User: The target is prefoldin subunit 6, part of a eukaryotic chaperone complex. The site spans two helices, two strands and their connecting loops.

Target sequence: MSLQAKLQTASAEFQKLQIDLARAVEARQKLDAQLSENELVKKEFAQLKPENAVFKLIGPVLVKQDQAEAKTNVETRLDFIRSEMSMSFPTQIKDIEGKQEKKKSELVQMQAALQQQAQQATGPSGP

Starting nanobody: EVQLVESGGGLVQPGGSLRLSCAASGFVSSIKVVGWFRQAPGQEREFVALINRSSGQADYSDSARGRFTISRDNAKNTVYLQMNSLKPEDTGVYFCAAHVRDIYVTPATMAYWGQGTQVTVSS

In silico complex, binder last:
């Protein structure tokens, strides 16, 4: 495989890593918004009296919910989100960034080698 | 954001009827559910009725079911509470409230409240 072909392959791999990182960051941002929303719901649920009705809005439908079950569901959702935010996303993003840095170094080395190869092909002939 | 203005309250005899209106203005496209609540003197605010703005689906408290009807006119951005067979215990300040989020609907999740309209049911 030529050096130019190796460079093209490495460049494509770097672009895929950029896409993977963007997707991971977007997923984290979406979950962070859900964290904020569910934290507000938890805070609002703490103000409820036992007799207060709770409804879940599912599209155009209001579904009456058991208050204790709704509180448990919000807590369970918060626990999941916090785990993803504190462990899963930082690990995933760090791994992608590490791979990006390695691939970037490889690209720089391959570009320098290609420039040296081109200079040898077009440089002055001895004597 | 959203402003809500109630009207239609007043003094009525037991067995009478009143129609309350809740006119919404501002960013009304954000409103998903409108509710009516009431507060009697010395009492906590209690749920009366709610309506999904887009579908028209409604639900009622036990004390309101069968006597009160909530409805909406989306062209006028107005929600109504028709109160029939009124009793002295229906006396209180009636508030409308708007819920704008896609999750749980409770008294605590209402983002906007009107200032209230007085309903007095007395002989």
């Amino acid at each position: 495989m030529s050096l130019q072909a190796k460079l093209q392959t490495a460049s494509a791999e770097f672009q895929k890593l950029q896409i993977d990182l963007a997707r991971a960051v977007e997923a984290r941002q979406k979950l962070d918004a859900q964290l904020s929303e569910n934290e507000l719901v938890k805070k609002e649920f703490a103000q409820l009296k036992p007799e207060n009705a709770v409804f879940k809005l599912i599209g155009p439908v209001l579904v009456k919910q058991d208050q204790a079950e709704a509180k448990t569901n919000v807590e369970t959702r918060l626990d999941f989100i916090r785990s993803e935010m504190s462990m899963s996303f930082p690990t995933q993003i760090k791994d992608i960034e590490g791979k990006q840095e390695k691939k970037k170094s490889e690209l720089v080395q391959m570009q320098a080698a290609l420039q040296q190869q081109a200079q040898q092909a077009t440089g002055p002939s001895g004597p | 954001e959203v402003q809500l203005v109630e009207s239609g309250g007043g003094l009525v005899q037991p067995g009478g009827s009143l129609r309350l209106s809740c006119a919404a203005s501002g960013f009304v496209s954000s409103i998903k559910v409108v509710g009516w609540f009431r507060q009697a003197p010395g009492q906590e605010r209690e749920f009366v009725a709610l309506i999904n703005r887009s579908s028209g689906q409604a639900d009622y408290s036990d004390s309101a079911r069968g006597r009160f009807t909530i409805s909406r006119d989306n062209a006028k951005n107005t929600v109504y509470l028709q109160m029939n067979s009124l009793k002295p215990e229906d006396t209180g300040v009636y508030f409308c409230a708007a819920h704008v989020r896609d999750i749980y609907v409770t008294p605590a999740t209402m983002a906007y409240w009107g200032q209230g309209t007085q309903v007095t049911v007395s002989s």

How are the variants compared?

Reply: Every structure and effect on binding here is predicted, not measured. Each design is compared with its parent, the best so far. Numbering is sequential along each chain, not by antibody convention.

User: What do Q57I in CDR2 and Y104H in CDR3 do?

Reply: The start has no reliable pose, so the old residues have no assignable contacts. This design underperforms in silico and is also unplaced, leaving the reason unclear.

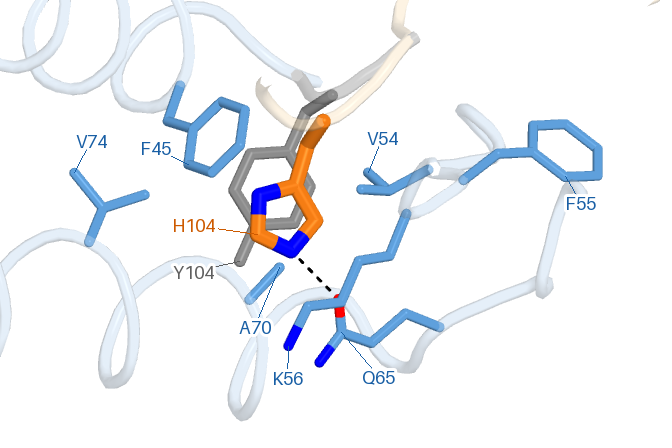
Y104H near target Phe45, Val54 and Lys56, with the old side chain gray, the new one orange and target residues blue. Here and below, any dashes link polar atoms that lie close in one sampled model; some don't hold up in repeat predictions, and the text doesn't count them.

User: And R101N with Y104G, both in CDR3?

Reply: Again the old contacts are unknown, and the pair underperforms in silico, with no dependable pose. Both designs lacking binder Tyr104 fall behind, though neither isolates it.

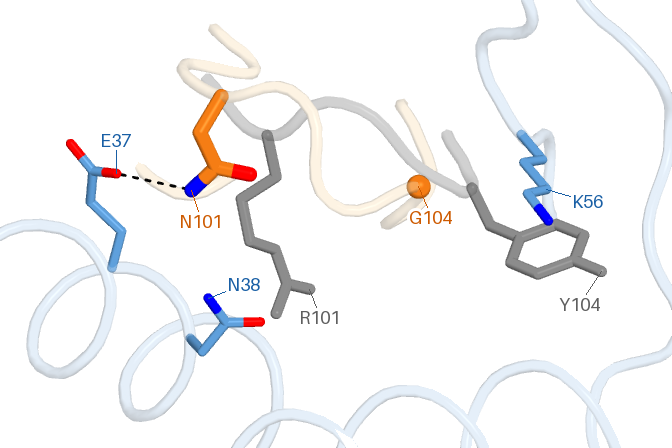
Y104G and R101N near target Glu37, Asn38 and Lys56, with the old binder laid onto the new pose.

User: What about T106H?

Reply: CDR3's Thr106 has no established partners yet. Histidine underperforms in silico, and the placement is too uncertain to say why.

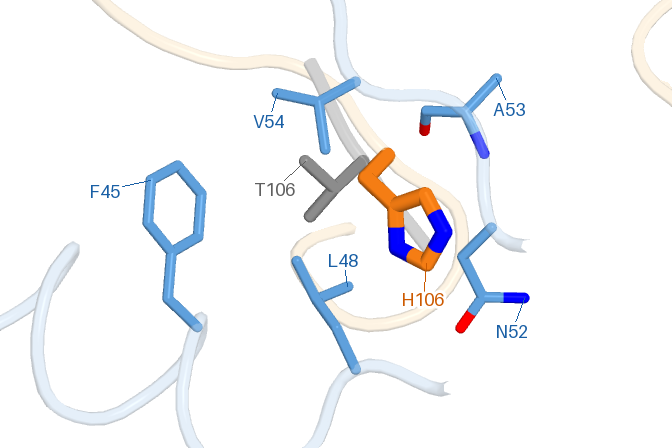
T106H near target Phe45, Leu48 and Val54.

User: How about S55G with R101Q?

Reply: Neither CDR2's Ser55 nor CDR3's Arg101 has trustworthy contacts. Removing the hydroxyl and the charge together underperforms in silico, with no settled pose to explain it.

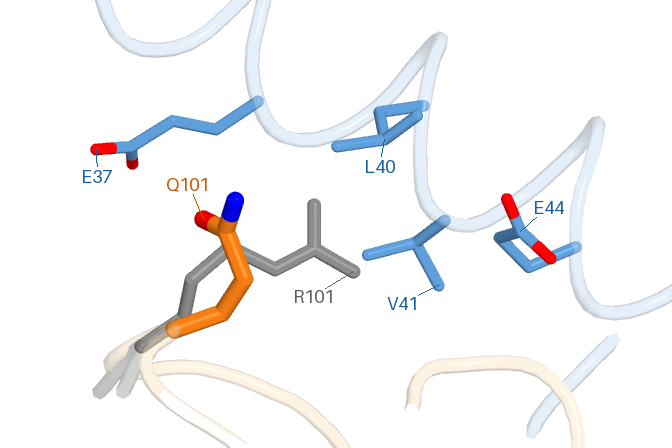
R101Q near target Glu37, Leu40 and Glu44.

User: What happens with I103G?

Reply: Ile103 is a bulky CDR3 residue whose contacts are likewise unresolved. Glycine outperforms it in silico by a large margin, and this design becomes the parent. The binder now has a defined pose, with Gly103 hydrogen-bonding to target Leu57, backbone to backbone. Losing the branched side chain may give the loop the room or flexibility to lie along that strand.

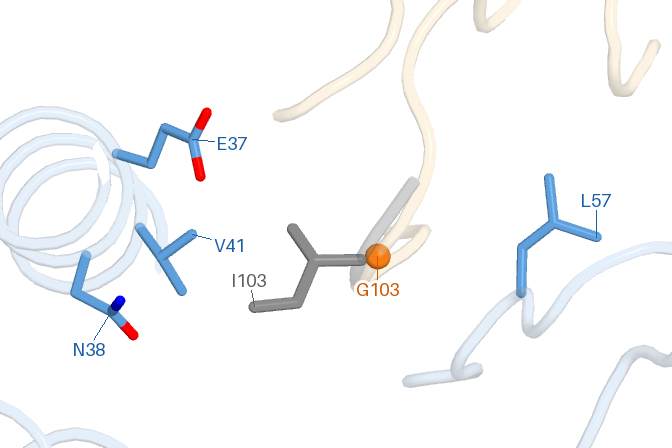
I103G near target Asn38, Val41 and Leu57.

User: And V105P?

Reply: Val105 in CDR3 rests against target Phe55, and their backbones share a hydrogen bond. Proline underperforms severely in silico, and the pose becomes unreliable. It lacks an amide hydrogen and restricts the backbone, so it probably disrupts strand pairing.

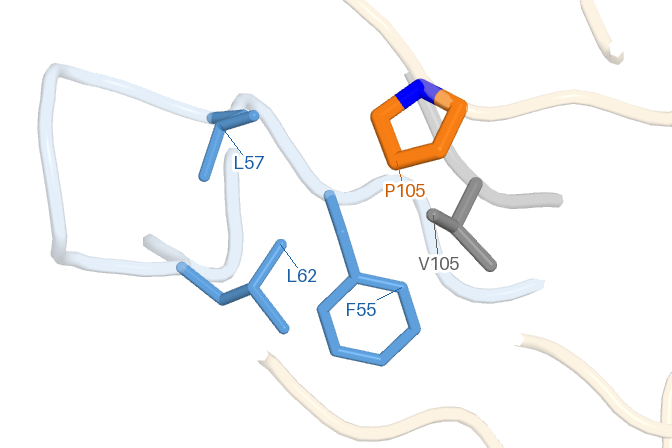
V105P near target Phe55, Leu57 and Leu62.

User: What about K32Y with D59W?

Reply: CDR1's Lys32 touches target Leu57, and CDR2's Asp59 touches target Phe55. In silico, the aromatic pair underperforms. Both contacts persist and Trp59 also reaches target Leu62, but binder framework Glu44 loses its salt bridge to target Lys49, and binder Ser55 its hydrogen bond to target Pro60. The larger rings may shift the binder at a cost that new polar contacts in CDR3 do not repay.

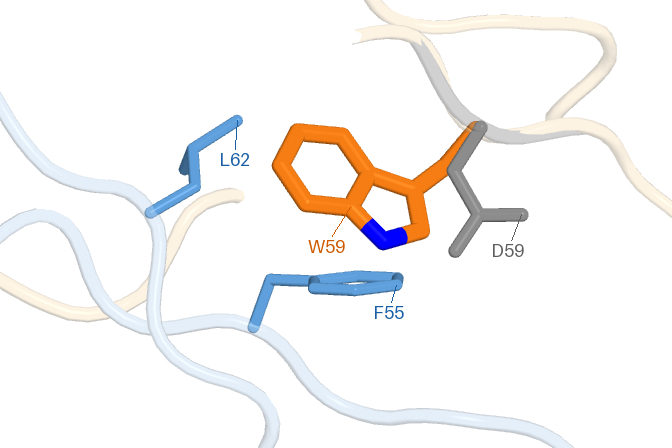
D59W near target Phe55 and Leu62, with the old binder laid onto the new pose.

User: How does Q57Y fare?

Reply: Binder Gln57 lies against target Leu62 and hydrogen-bonds to its backbone. The design roughly matches the parent in silico and is not kept. Tyrosine gives up the bond while touching target Val61 and Leu62, plausibly an even trade.

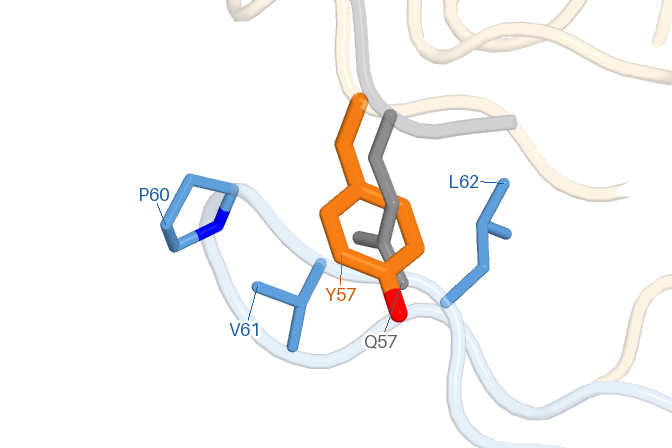
Q57Y near target Pro60, Val61 and Leu62.

User: Suppose Q57Y comes with G103D, T106I and T109H?

Reply: Binder Gln57 and Gly103 bond to the target backbone. In CDR3, Thr106 sits against target Phe45, Leu48 and Val54, and Thr109 against target Glu44. The combination underperforms in silico. Asp103 keeps the backbone bond and adds a salt bridge to target Arg77, but Ile106 loses target Val54, and binder Ala108 leaves target Glu44 and Gln47. The loop may fit the helix less well, though no single change can be blamed.

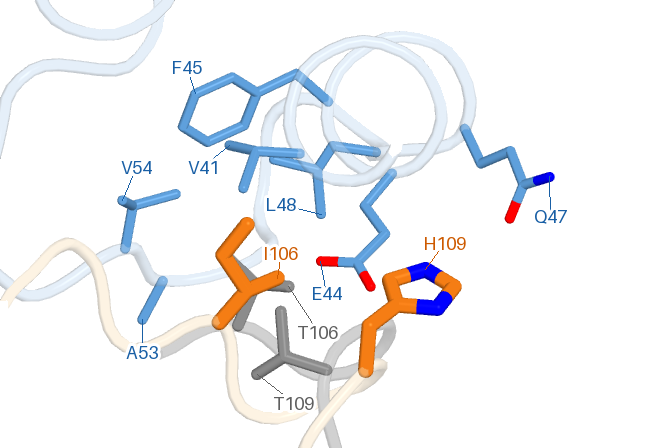
T106I and T109H near target Glu44, Phe45 and Leu48.

User: What do N52V and T106N do?

Reply: CDR2's Asn52 bonds to the backbone of target Pro60 and touches Leu62, while binder Thr106 occupies the patch around target Phe45. This design outperforms in silico, and both changes carry forward. Val52 meets target Leu57 and Leu62, a nonpolar surface that should suit valine. Asn106 exchanges contact with target Val54 for a hydrogen bond to target Glu44. Either change could account for the gain.

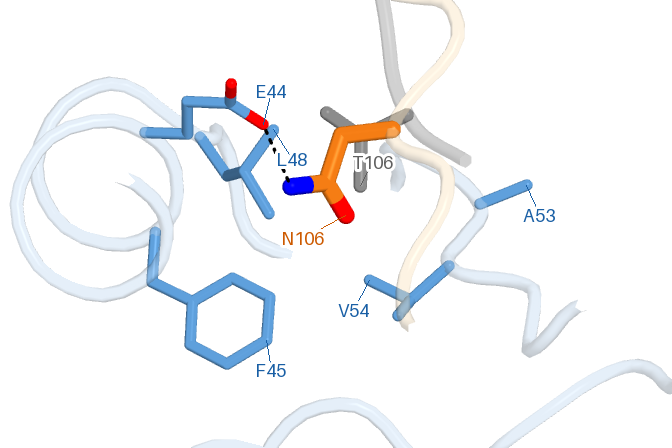
T106N near target Glu44, Phe45 and Leu48.

User: And T109Q?

Reply: Binder Thr109 now touches target Glu44 and Gln47, hydrogen-bonding to the former. Glutamine underperforms in silico. It bonds to target Gln47 and the backbone of target Glu44, but ordering a longer, flexible side chain may cost more than those bonds return.

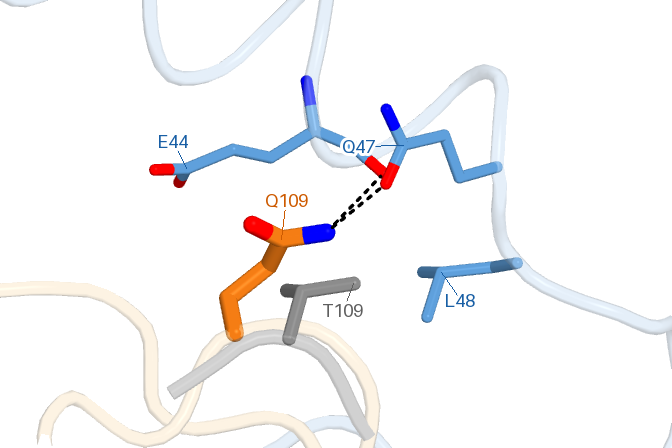
T109Q near target Glu44, Gln47 and Leu48.

User: What about L50K?

Reply: Leu50 in CDR2 contacts target Leu62. With lysine there, the design underperforms in silico. Lys50 lies against target Phe55 and Leu62, probably a poor environment for a charge. Binder Arg101 also switches its salt bridge from target Glu44 to Glu37, and the framework's bridge to target Lys49 disappears.

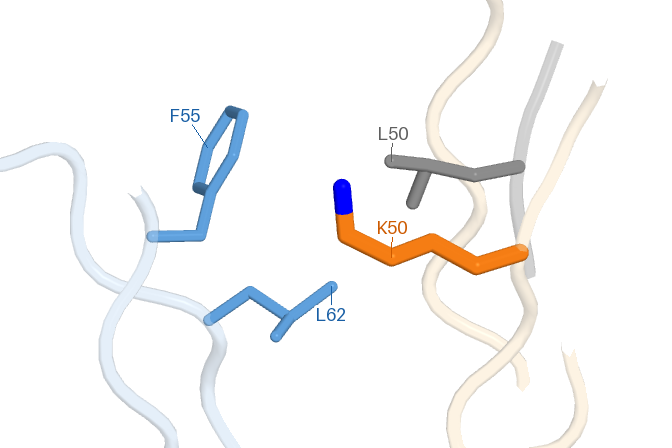
L50K near target Phe55 and Leu62.

User: How do S54A, S55K, Q57M and D59E fare together?

Reply: In CDR2, Ser54 grazes target Pro60, Ser55 and Gln57 bond to the target backbone, and Asp59 brushes target Phe55. The result is about level in silico, so the parent stays. Both hydrogen bonds go, while Met57 touches target Val61 and Leu62, and Glu59 touches target Phe55 and Leu62. Added packing may offset the lost bonds.

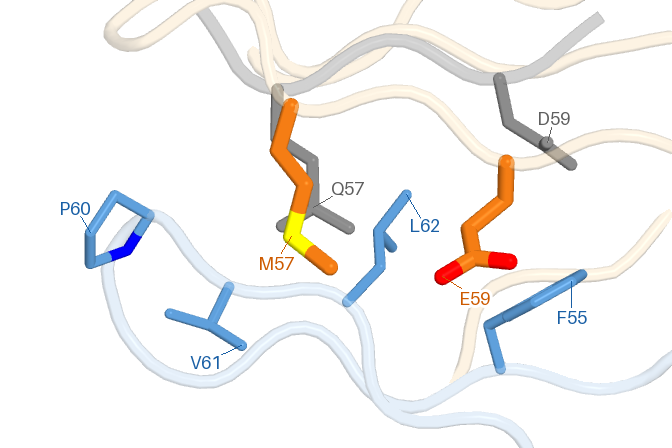
Q57M and D59E near target Phe55, Val61 and Leu62.

User: And N106F with T109F?

Reply: Both old residues hydrogen-bond to target Glu44 and lean on its helix. In silico the design roughly ties with the parent and is not kept. Phe106 spreads across target Val41, Glu44, Phe45, Leu48 and Val54, and Phe109 also reaches Leu48. The wider coverage may be cancelled by the lost bonds and by binder Glu44 approaching the like-charged target Glu51.

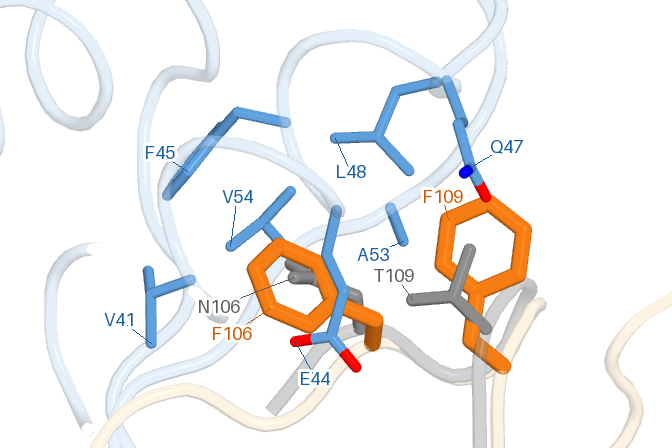
N106F and T109F near target Glu44, Phe45, Gln47 and Leu48.

User: What about Q57S, N106T, P107L and T109S?

Reply: Binder Gln57 bonds to target Leu62, binder Asn106 and Thr109 bond to target Glu44, and CDR3's Pro107 rests on target Phe55. The set outperforms in silico and becomes the parent. Thr106 regains target Val54, and binder framework Phe47 picks up target Ala53, yet Ser57, Leu107 and Ser109 make only glancing contact. The binder may settle more comfortably, but the contacts do not clearly explain the gain.

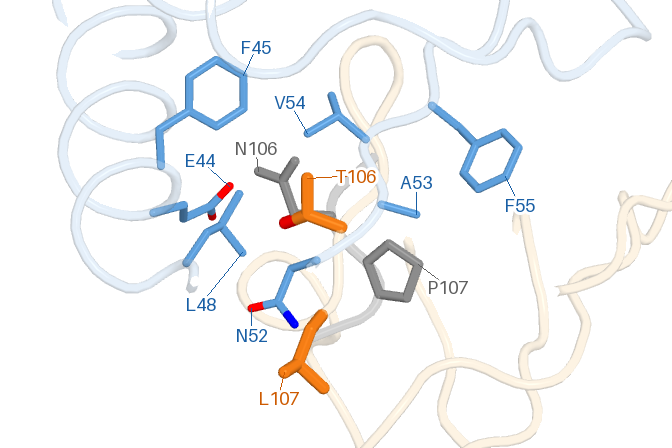
N106T and P107L near target Phe45, Leu48, Asn52 and Val54.

User: What happens with G103D and V105Y?

Reply: Binder Gly103 and Val105 pair with the backbones of target Leu57 and Phe55. This design underperforms heavily in silico and has no credible pose. Aspartate was compatible with a pose earlier, which casts suspicion on the bulky tyrosine, although that change is not isolated.

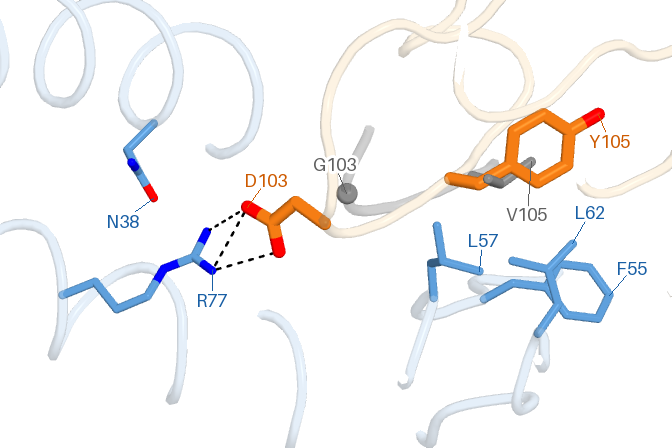
V105Y and G103D near target Phe55, Leu57 and Arg77.

User: Which design ranks highest overall?

Reply: The one carrying N52V, Q57S, I103G, P107L and T109S, with position 106 back at threonine. It far outperforms the start in silico, and its interface is confidently predicted.

Its sequence: EVQLVESGGGLVQPGGSLRLSCAASGFVSSIKVVGWFRQAPGQEREFVALIVRSSGSADYSDSARGRFTISRDNAKNTVYLQMNSLKPEDTGVYFCAAHVRDGYVTLASMAYWGQGTQVTVSS

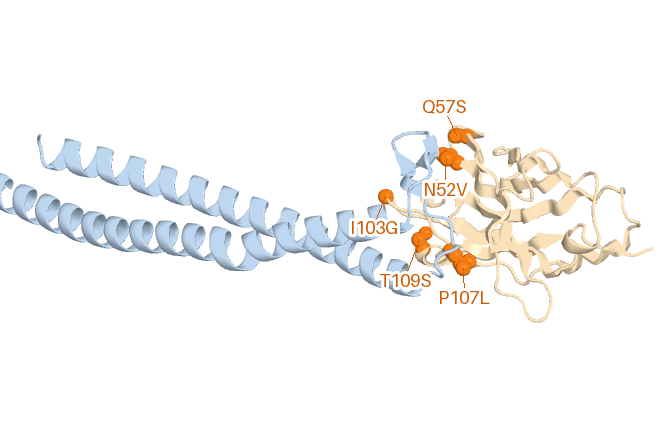
The final complex, with the target pale blue, the binder pale orange and side chains that differ from the start as orange spheres.

User: What does this target want from a binder?

Reply: The predictions favor a CDR3 that pairs with the backbones of target Leu57 and Phe55, using glycine at binder position 103 and valine at 105. Between them, Tyr104 lays its ring among target Val41, Phe45, Val54, Lys56, Ala70 and Val74. Binder Thr106 covers target Phe45, Leu48 and Val54, though asparagine and phenylalanine are tolerated in combinations, and binder Arg101 forms a salt bridge with target Glu44.

In CDR2, the favored design sets nonpolar Leu50 and Val52 against the face formed by target Phe55, Leu57 and Leu62, while binder position 57 accepts several side chains.

The predictions argue against isoleucine at binder position 103, proline and possibly bulky rings at 105, lysine at 50 and glutamine at 109. Extra contacts from larger side chains do not reliably improve predicted binding.